Biochemist: The target is a phage envelope protein from Enterobacteriaceae: MELLDMLRDYFEQVRSNSDFLSFLKELRSNNISYYIYFVSTGNVKFVTTTDAFVSMKSNRTILRVNSATCAGKVRLAARRHFTGVTTYDQYCRELARAGVFKWVVDLSDNTRQYWSQDNTILHVENVIQPR

The starting design is an 88-residue minibinder: MTIEVKVDDYRVEIPLPDASDDGDRVVSGFLREVKNFSRERIAILKQALKAMLEAYADPGSGKPSPAAFTPKEREVLQRVLEEVQKLL

Where do they meet?

Structural biologist: The structures are modeled, so read every effect on binding as a prediction, not a measurement. The binder's second helix and the following loop lie across target strands and loops. The helix runs from target I62 and R64 to F38, F101 and K102, while the loop covers target V47, D51 and F53.

Biochemist: With that design as the current lead, what does A51I do?

Structural biologist: Binder A51, in the helix, rests against target F38 and F101. The variant is far less likely to bind, by the model. It has no reliable placement, perhaps because branched isoleucine needs more room than those rings allow.

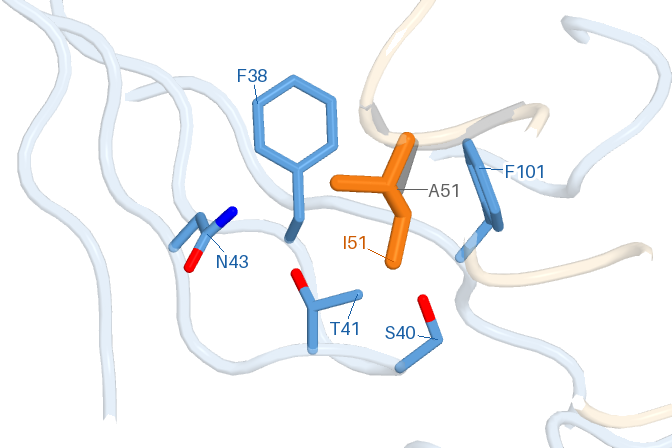
A51I is overlaid on the earlier pose, with the old side chain gray, the new one orange, and target residues including F38 and F101 blue. In every panel, a dashed line is a polar contact in that particular model; the text follows the consensus of the predictions, so the two can differ.

Biochemist: What about A57S + S65H in the loop?

Structural biologist: The backbone of A57 hydrogen-bonds to target K45, and S65 touches target F53. The pair is predicted to weaken binding. Serine keeps the bond, histidine adds target A52 and a bond to F53's backbone, and binder V5 and K6 reach target I62. Those gains leave the decline unexplained.

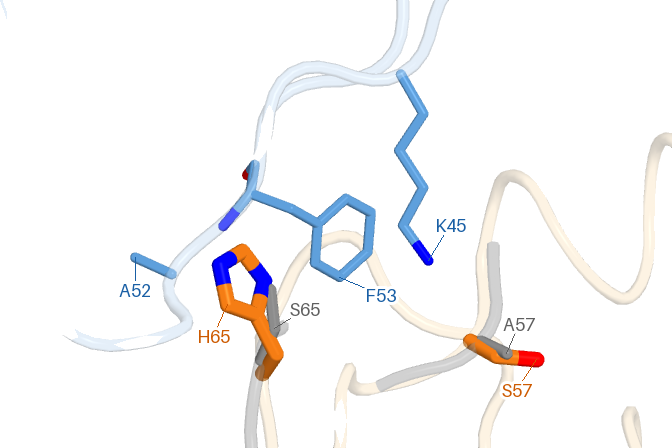
A57S + S65H is shown with target K45, A52 and F53.

Biochemist: And S65L alone?

Structural biologist: This replaces the same serine beside target F53, and it is inferior by the score. Leucine meets target F53 and V54, but binder A67 loses F53, so extra bulk may displace the neighboring loop.

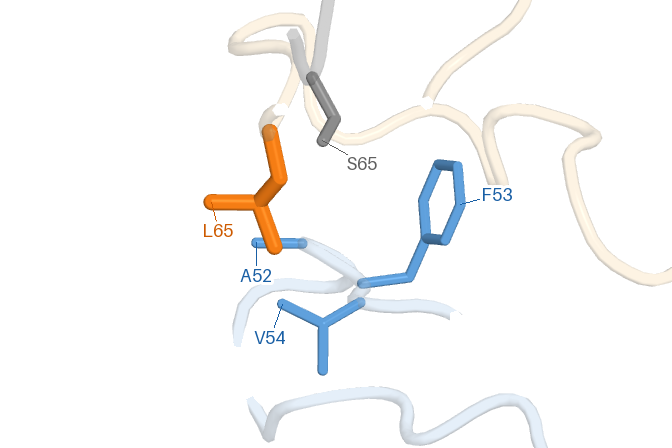
S65L appears beside target A52, F53 and V54.

Biochemist: How does M52N + E54A fare?

Structural biologist: In the helix, M52 has no lasting target contact. E54 lies against target F38, forms a salt bridge with K102 and bonds through its backbone to K45. I expect a much weaker binder, and the model cannot place it confidently. Losing the bridge is a plausible cause, though M52N could also disturb the fold.

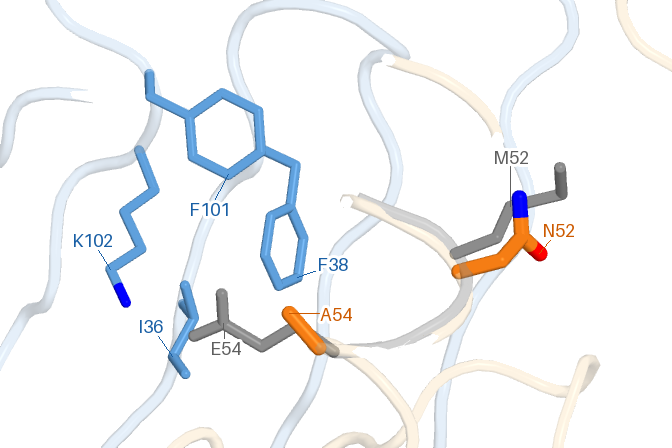
M52N + E54A is overlaid near target F38, F101 and K102.

Biochemist: What happens with P59F + S65M?

Structural biologist: Loop residue P59 nestles among target V47, D51 and F53, with S65 also on F53. Predicted binding weakens sharply, leaving no dependable pose. The larger side chains may crowd this patch, but their effects cannot be separated.

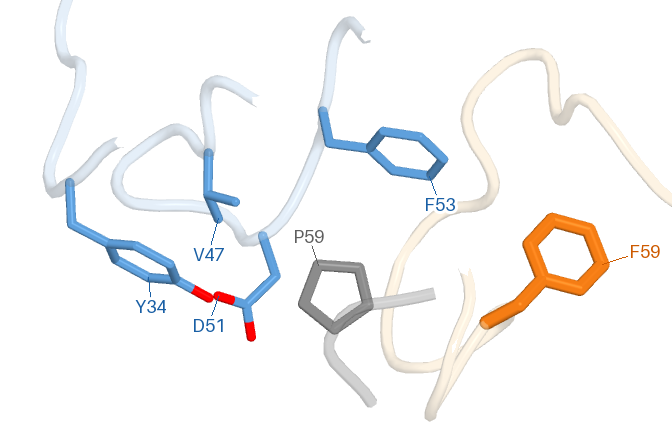
P59F is overlaid near target Y34, V47, D51 and F53.

Biochemist: And E40M + P59A?

Structural biologist: Helix residue E40 forms a salt bridge with target R64, and P59 covers the patch just described. This variant is far inferior by the score. Its placement is uncertain; losing either the charge pair or proline's rigidity could be responsible.

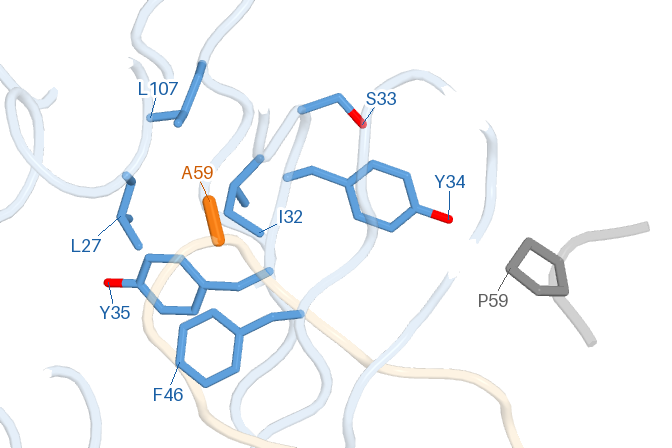
P59A is overlaid with target residues including Y34, Y35 and F46.

Biochemist: What does A43E + I44R do in the helix?

Structural biologist: A43 grazes target R64, while I44 leans on target I62 and R64. By the model, binding becomes much less likely, with no convincing arrangement. I suspect arginine sacrifices a hydrophobic contact and repels R64, although A43E may contribute.

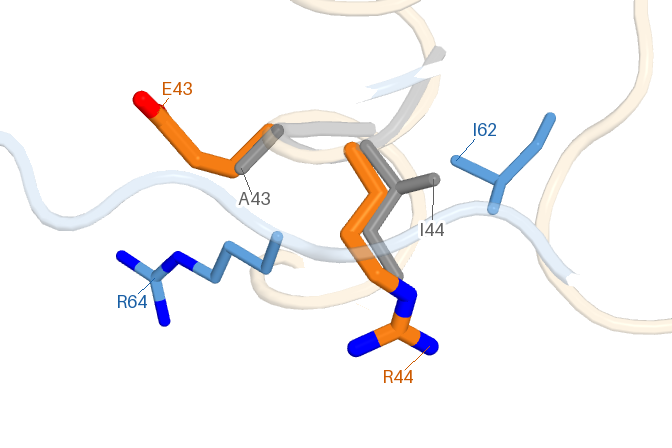
A43E + I44R is overlaid beside target I62 and R64.

Biochemist: What about E54D?

Structural biologist: E54 reaches across target F38 to K102. The edit is predicted to weaken binding greatly, and no trustworthy pose emerges. Aspartate keeps the charge but is a carbon shorter, which suggests that reach matters here.

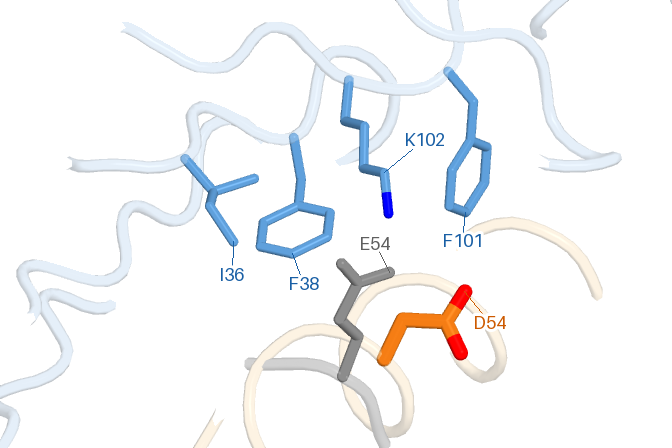
E54D is shown with target I36, F38, F101 and K102.

Biochemist: And E54K?

Structural biologist: Again the edit replaces the partner of target K102. This is expected to be a far weaker binder, with no settled placement. Lysine could repel K102, but given the aspartate result, losing glutamate's particular fit may be enough.

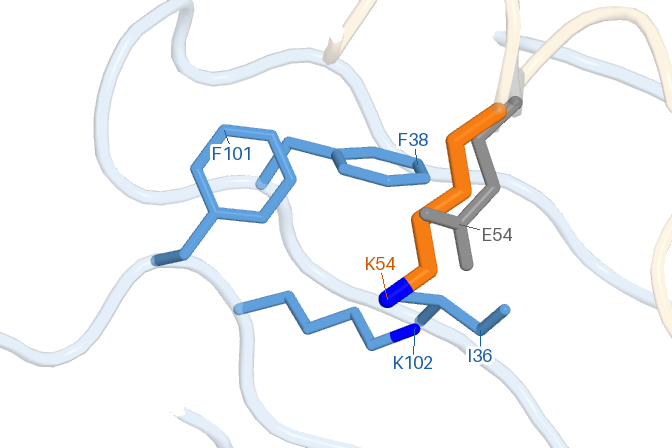
E54K is overlaid near target F38 and K102.

Biochemist: How about A55P + A68K?

Structural biologist: Near the helix end, A55 touches target F38 and bonds through its backbone to target S55. Loop residue A68 touches target F53. The variant is far inferior by the score and lacks a credible pose. Proline may distort the helix, or lysine may fit poorly against F53.

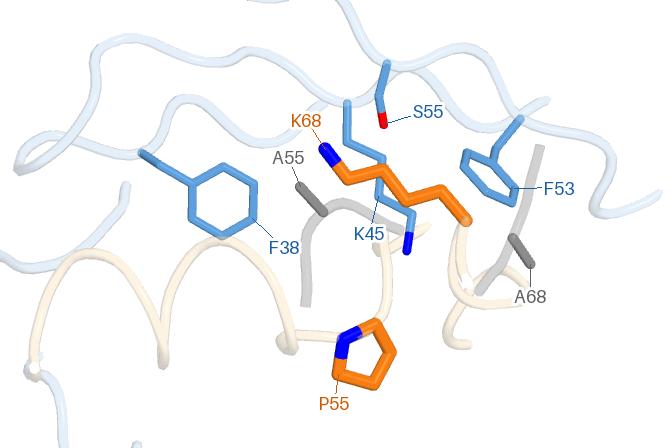
A55P + A68K is overlaid with target F38, K45, F53 and S55.

Biochemist: What comes of E40Y + E54D?

Structural biologist: These glutamates pair with target R64 and K102, respectively. The model makes binding far less likely and offers no firm placement. E54D does that by itself, so we learn little about tyrosine.

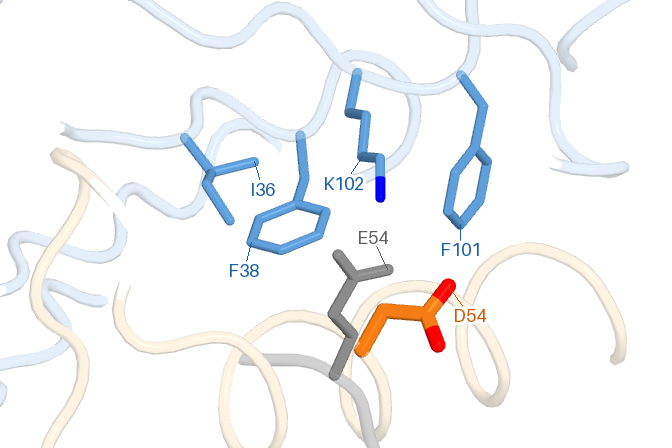
E54D is overlaid beside target F38, F101 and K102.

Biochemist: And A55E + P59L?

Structural biologist: A55 sits by target F38 and S55, and P59 by target V47, D51 and F53. Together the edits are predicted to weaken binding severely. Without a reliable pose, I cannot distinguish a badly placed charge from a reshaped loop.

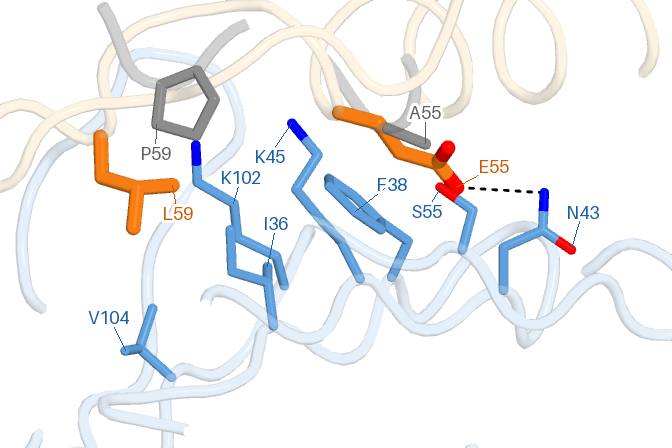
A55E + P59L appears with target residues including F38, K45 and S55.

Biochemist: What about E40D + A55S?

Structural biologist: E40 pairs with target R64, and A55 contacts target F38 and S55. A much weaker binder is expected, its position unresolved. A shorter acid might miss R64, or serine might destabilize the helix; neither edit is isolated.

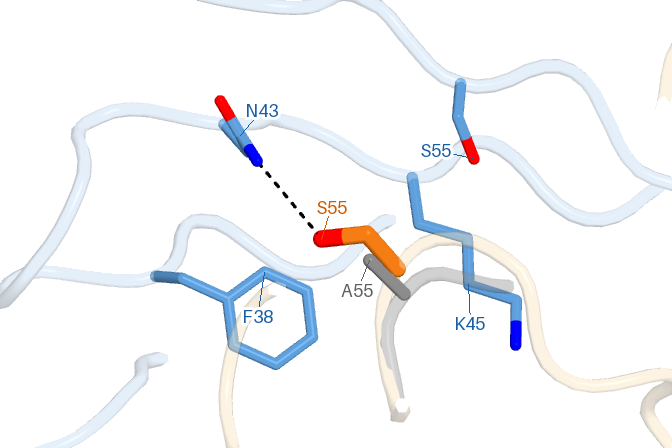
A55S is shown with target F38, N43, K45 and S55.

Biochemist: What does I44L do?

Structural biologist: I44 lies against target I62 and R64. The variant is more likely to bind, by the model, and becomes the current lead. Leucine keeps those contacts, while binder A48 now touches I62 and binder K6 forms a backbone-to-backbone hydrogen bond with it. Moving the side chain's branch outward may let the helix and first strand settle closer.

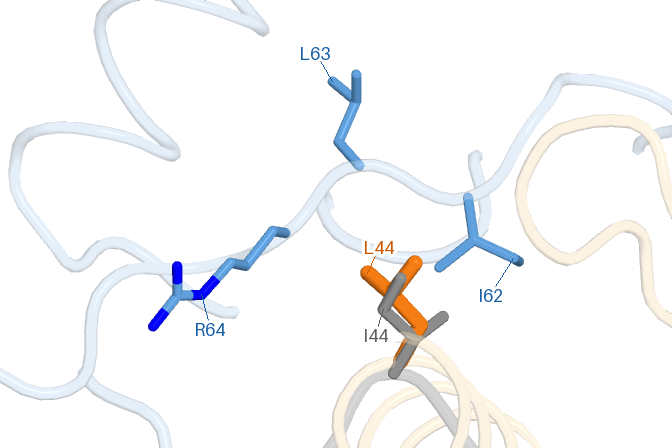
I44L appears beside target I62, L63 and R64.

Biochemist: On that background, what about A43I + A67D?

Structural biologist: A43 now has no persistent target contact, and loop residue A67 touches target F53. The pair is predicted to strengthen binding, so both join the current lead. Isoleucine reaches target R64, aspartate stays on F53, and binder S65 bonds to F53's backbone. Either covering arginine's hydrocarbon stem or seating the loop better could explain it.

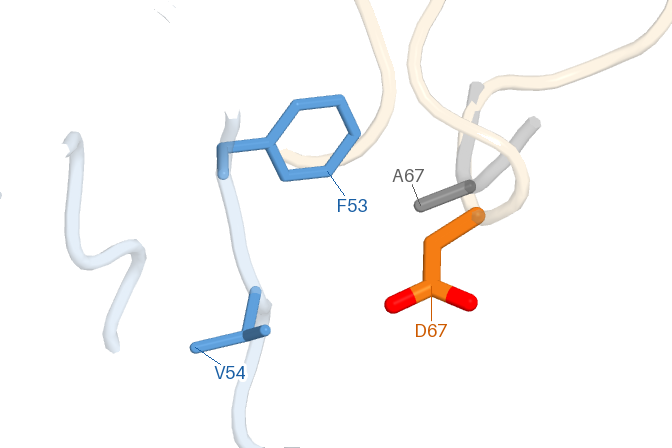
A67D is shown with target F53 and V54.

Biochemist: How does E4Q + P59G fare?

Structural biologist: E4, in the first strand, brushes target K57, while P59 covers target V47, D51 and F53. By the score, this is inferior to the current lead. Glutamine finds no steady partner and glycine only skims D51. Losing proline's ring probably costs packing and rigidity, though E4Q may share the blame.

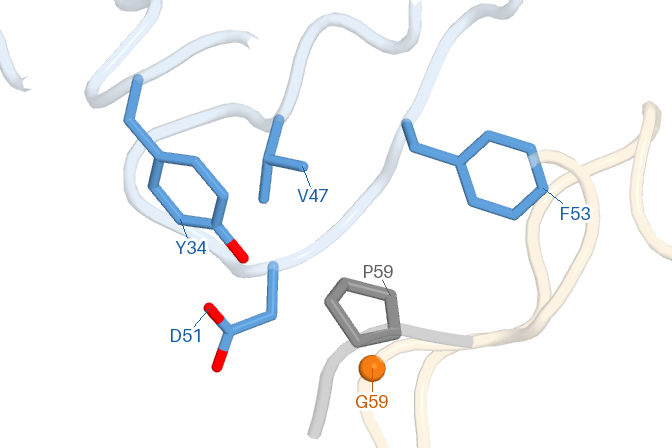
P59G appears with target Y34, V47, D51 and F53.

Biochemist: And K46R + A55Q?

Structural biologist: Helix residue K46 has no regular target partner; A55 meets target F38 and S55. Predicted binding is about unchanged, so the current lead stays. Arginine remains unengaged. Glutamine touches target F38, N43 and S55, hydrogen-bonds to N43 and bonds through its backbone to K45. However, binder A51 loses target T41 and binder S65 loses its bond to target F53, possibly offsetting the gains.

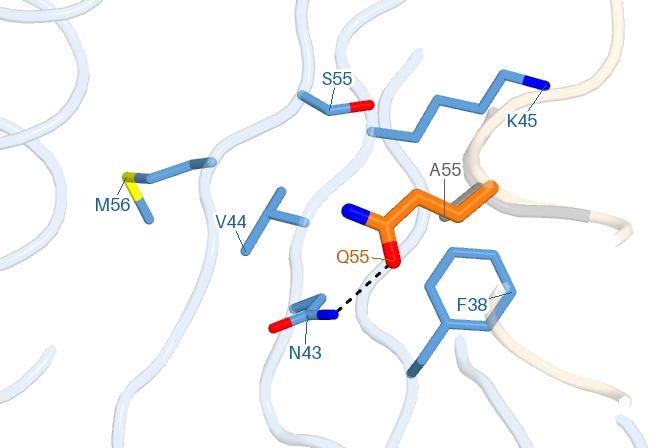
A55Q is shown among target F38, N43, K45 and S55.

Biochemist: What about E4P + A55Q?

Structural biologist: E4 only grazes target K57, and A55 again meets target F38 and S55. This is expected to be a stronger binder and becomes the current lead. Proline's backbone hydrogen-bonds to K57. Glutamine contacts F38 and S55 and bonds to target N43, while binder A51 loses target T41. The previous variant hints that proline helps, perhaps by stiffening the strand, but K46R also differs between them.

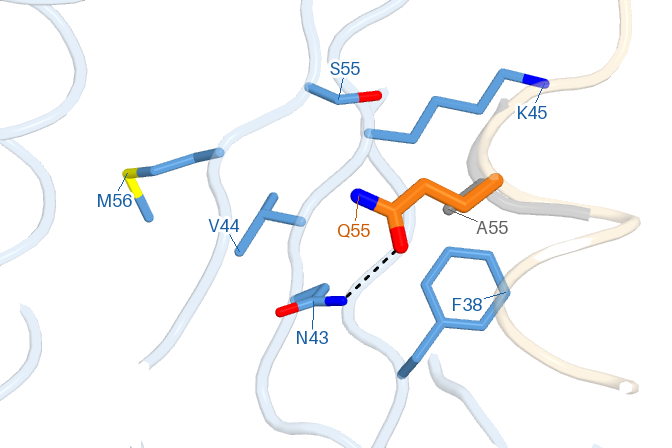
A55Q appears beside target F38, N43, K45 and S55.

Biochemist: And Q55K + D58P?

Structural biologist: Q55 contacts target F38 and S55 and bonds to N43; loop residue D58 lightly touches target F53. The variant is far less likely to bind, by the model, and has no secure pose. Lysine might be repelled by nearby target K45, or proline might bend the loop away.

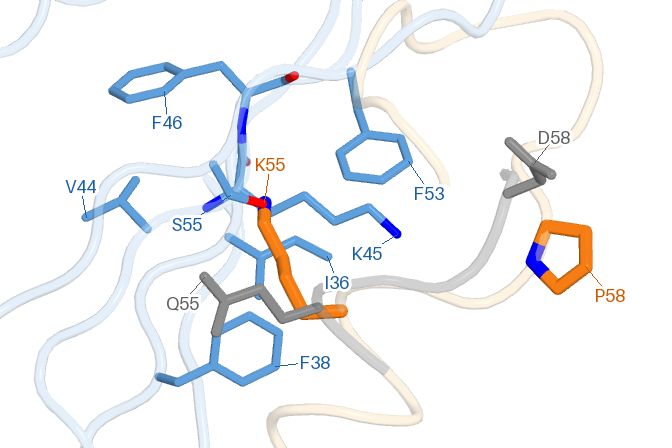
Q55K + D58P is overlaid near target F38, K45, F53 and S55.

Biochemist: Which design comes out best overall?

Structural biologist: The one carrying E4P + A43I + I44L + A55Q + A67D. It is far superior to the start by the score, with a confidently predicted interface. Its sequence is: MTIPVKVDDYRVEIPLPDASDDGDRVVSGFLREVKNFSRERIILLKQALKAMLEQYADPGSGKPSPDAFTPKEREVLQRVLEEVQKLL

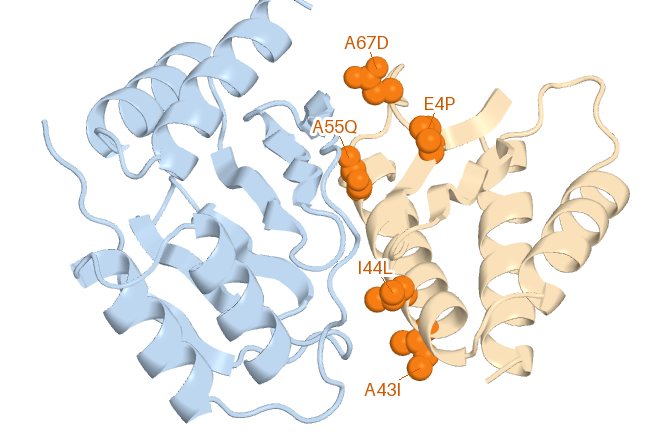
The whole final complex shows the target in pale blue, the binder in pale orange and the changed side chains as orange spheres.

Biochemist: So what does this target want from a binder?

Structural biologist: The predictions favor a helix with small alanine at 51 against target F38 and F101, and glutamate at 54 reaching target K102. They prefer leucine to isoleucine at 44, against target I62 and R64. Single edits support those choices.

Evidence from paired edits is less certain. It favors binder E40 and I43 around target R64, Q55 bonding to target N43, and P4 beside target K57. In the loop, it favors P59 against target V47 and D51, with compact residues at 65, 67 and 68 around target F53.

The predictions argue against bulk at binder positions 51 and 65, shortening the acid or reversing the charge at 54, and probably replacing P59. Added contacts alone do not guarantee better predicted binding, so judge each edit by the whole interface.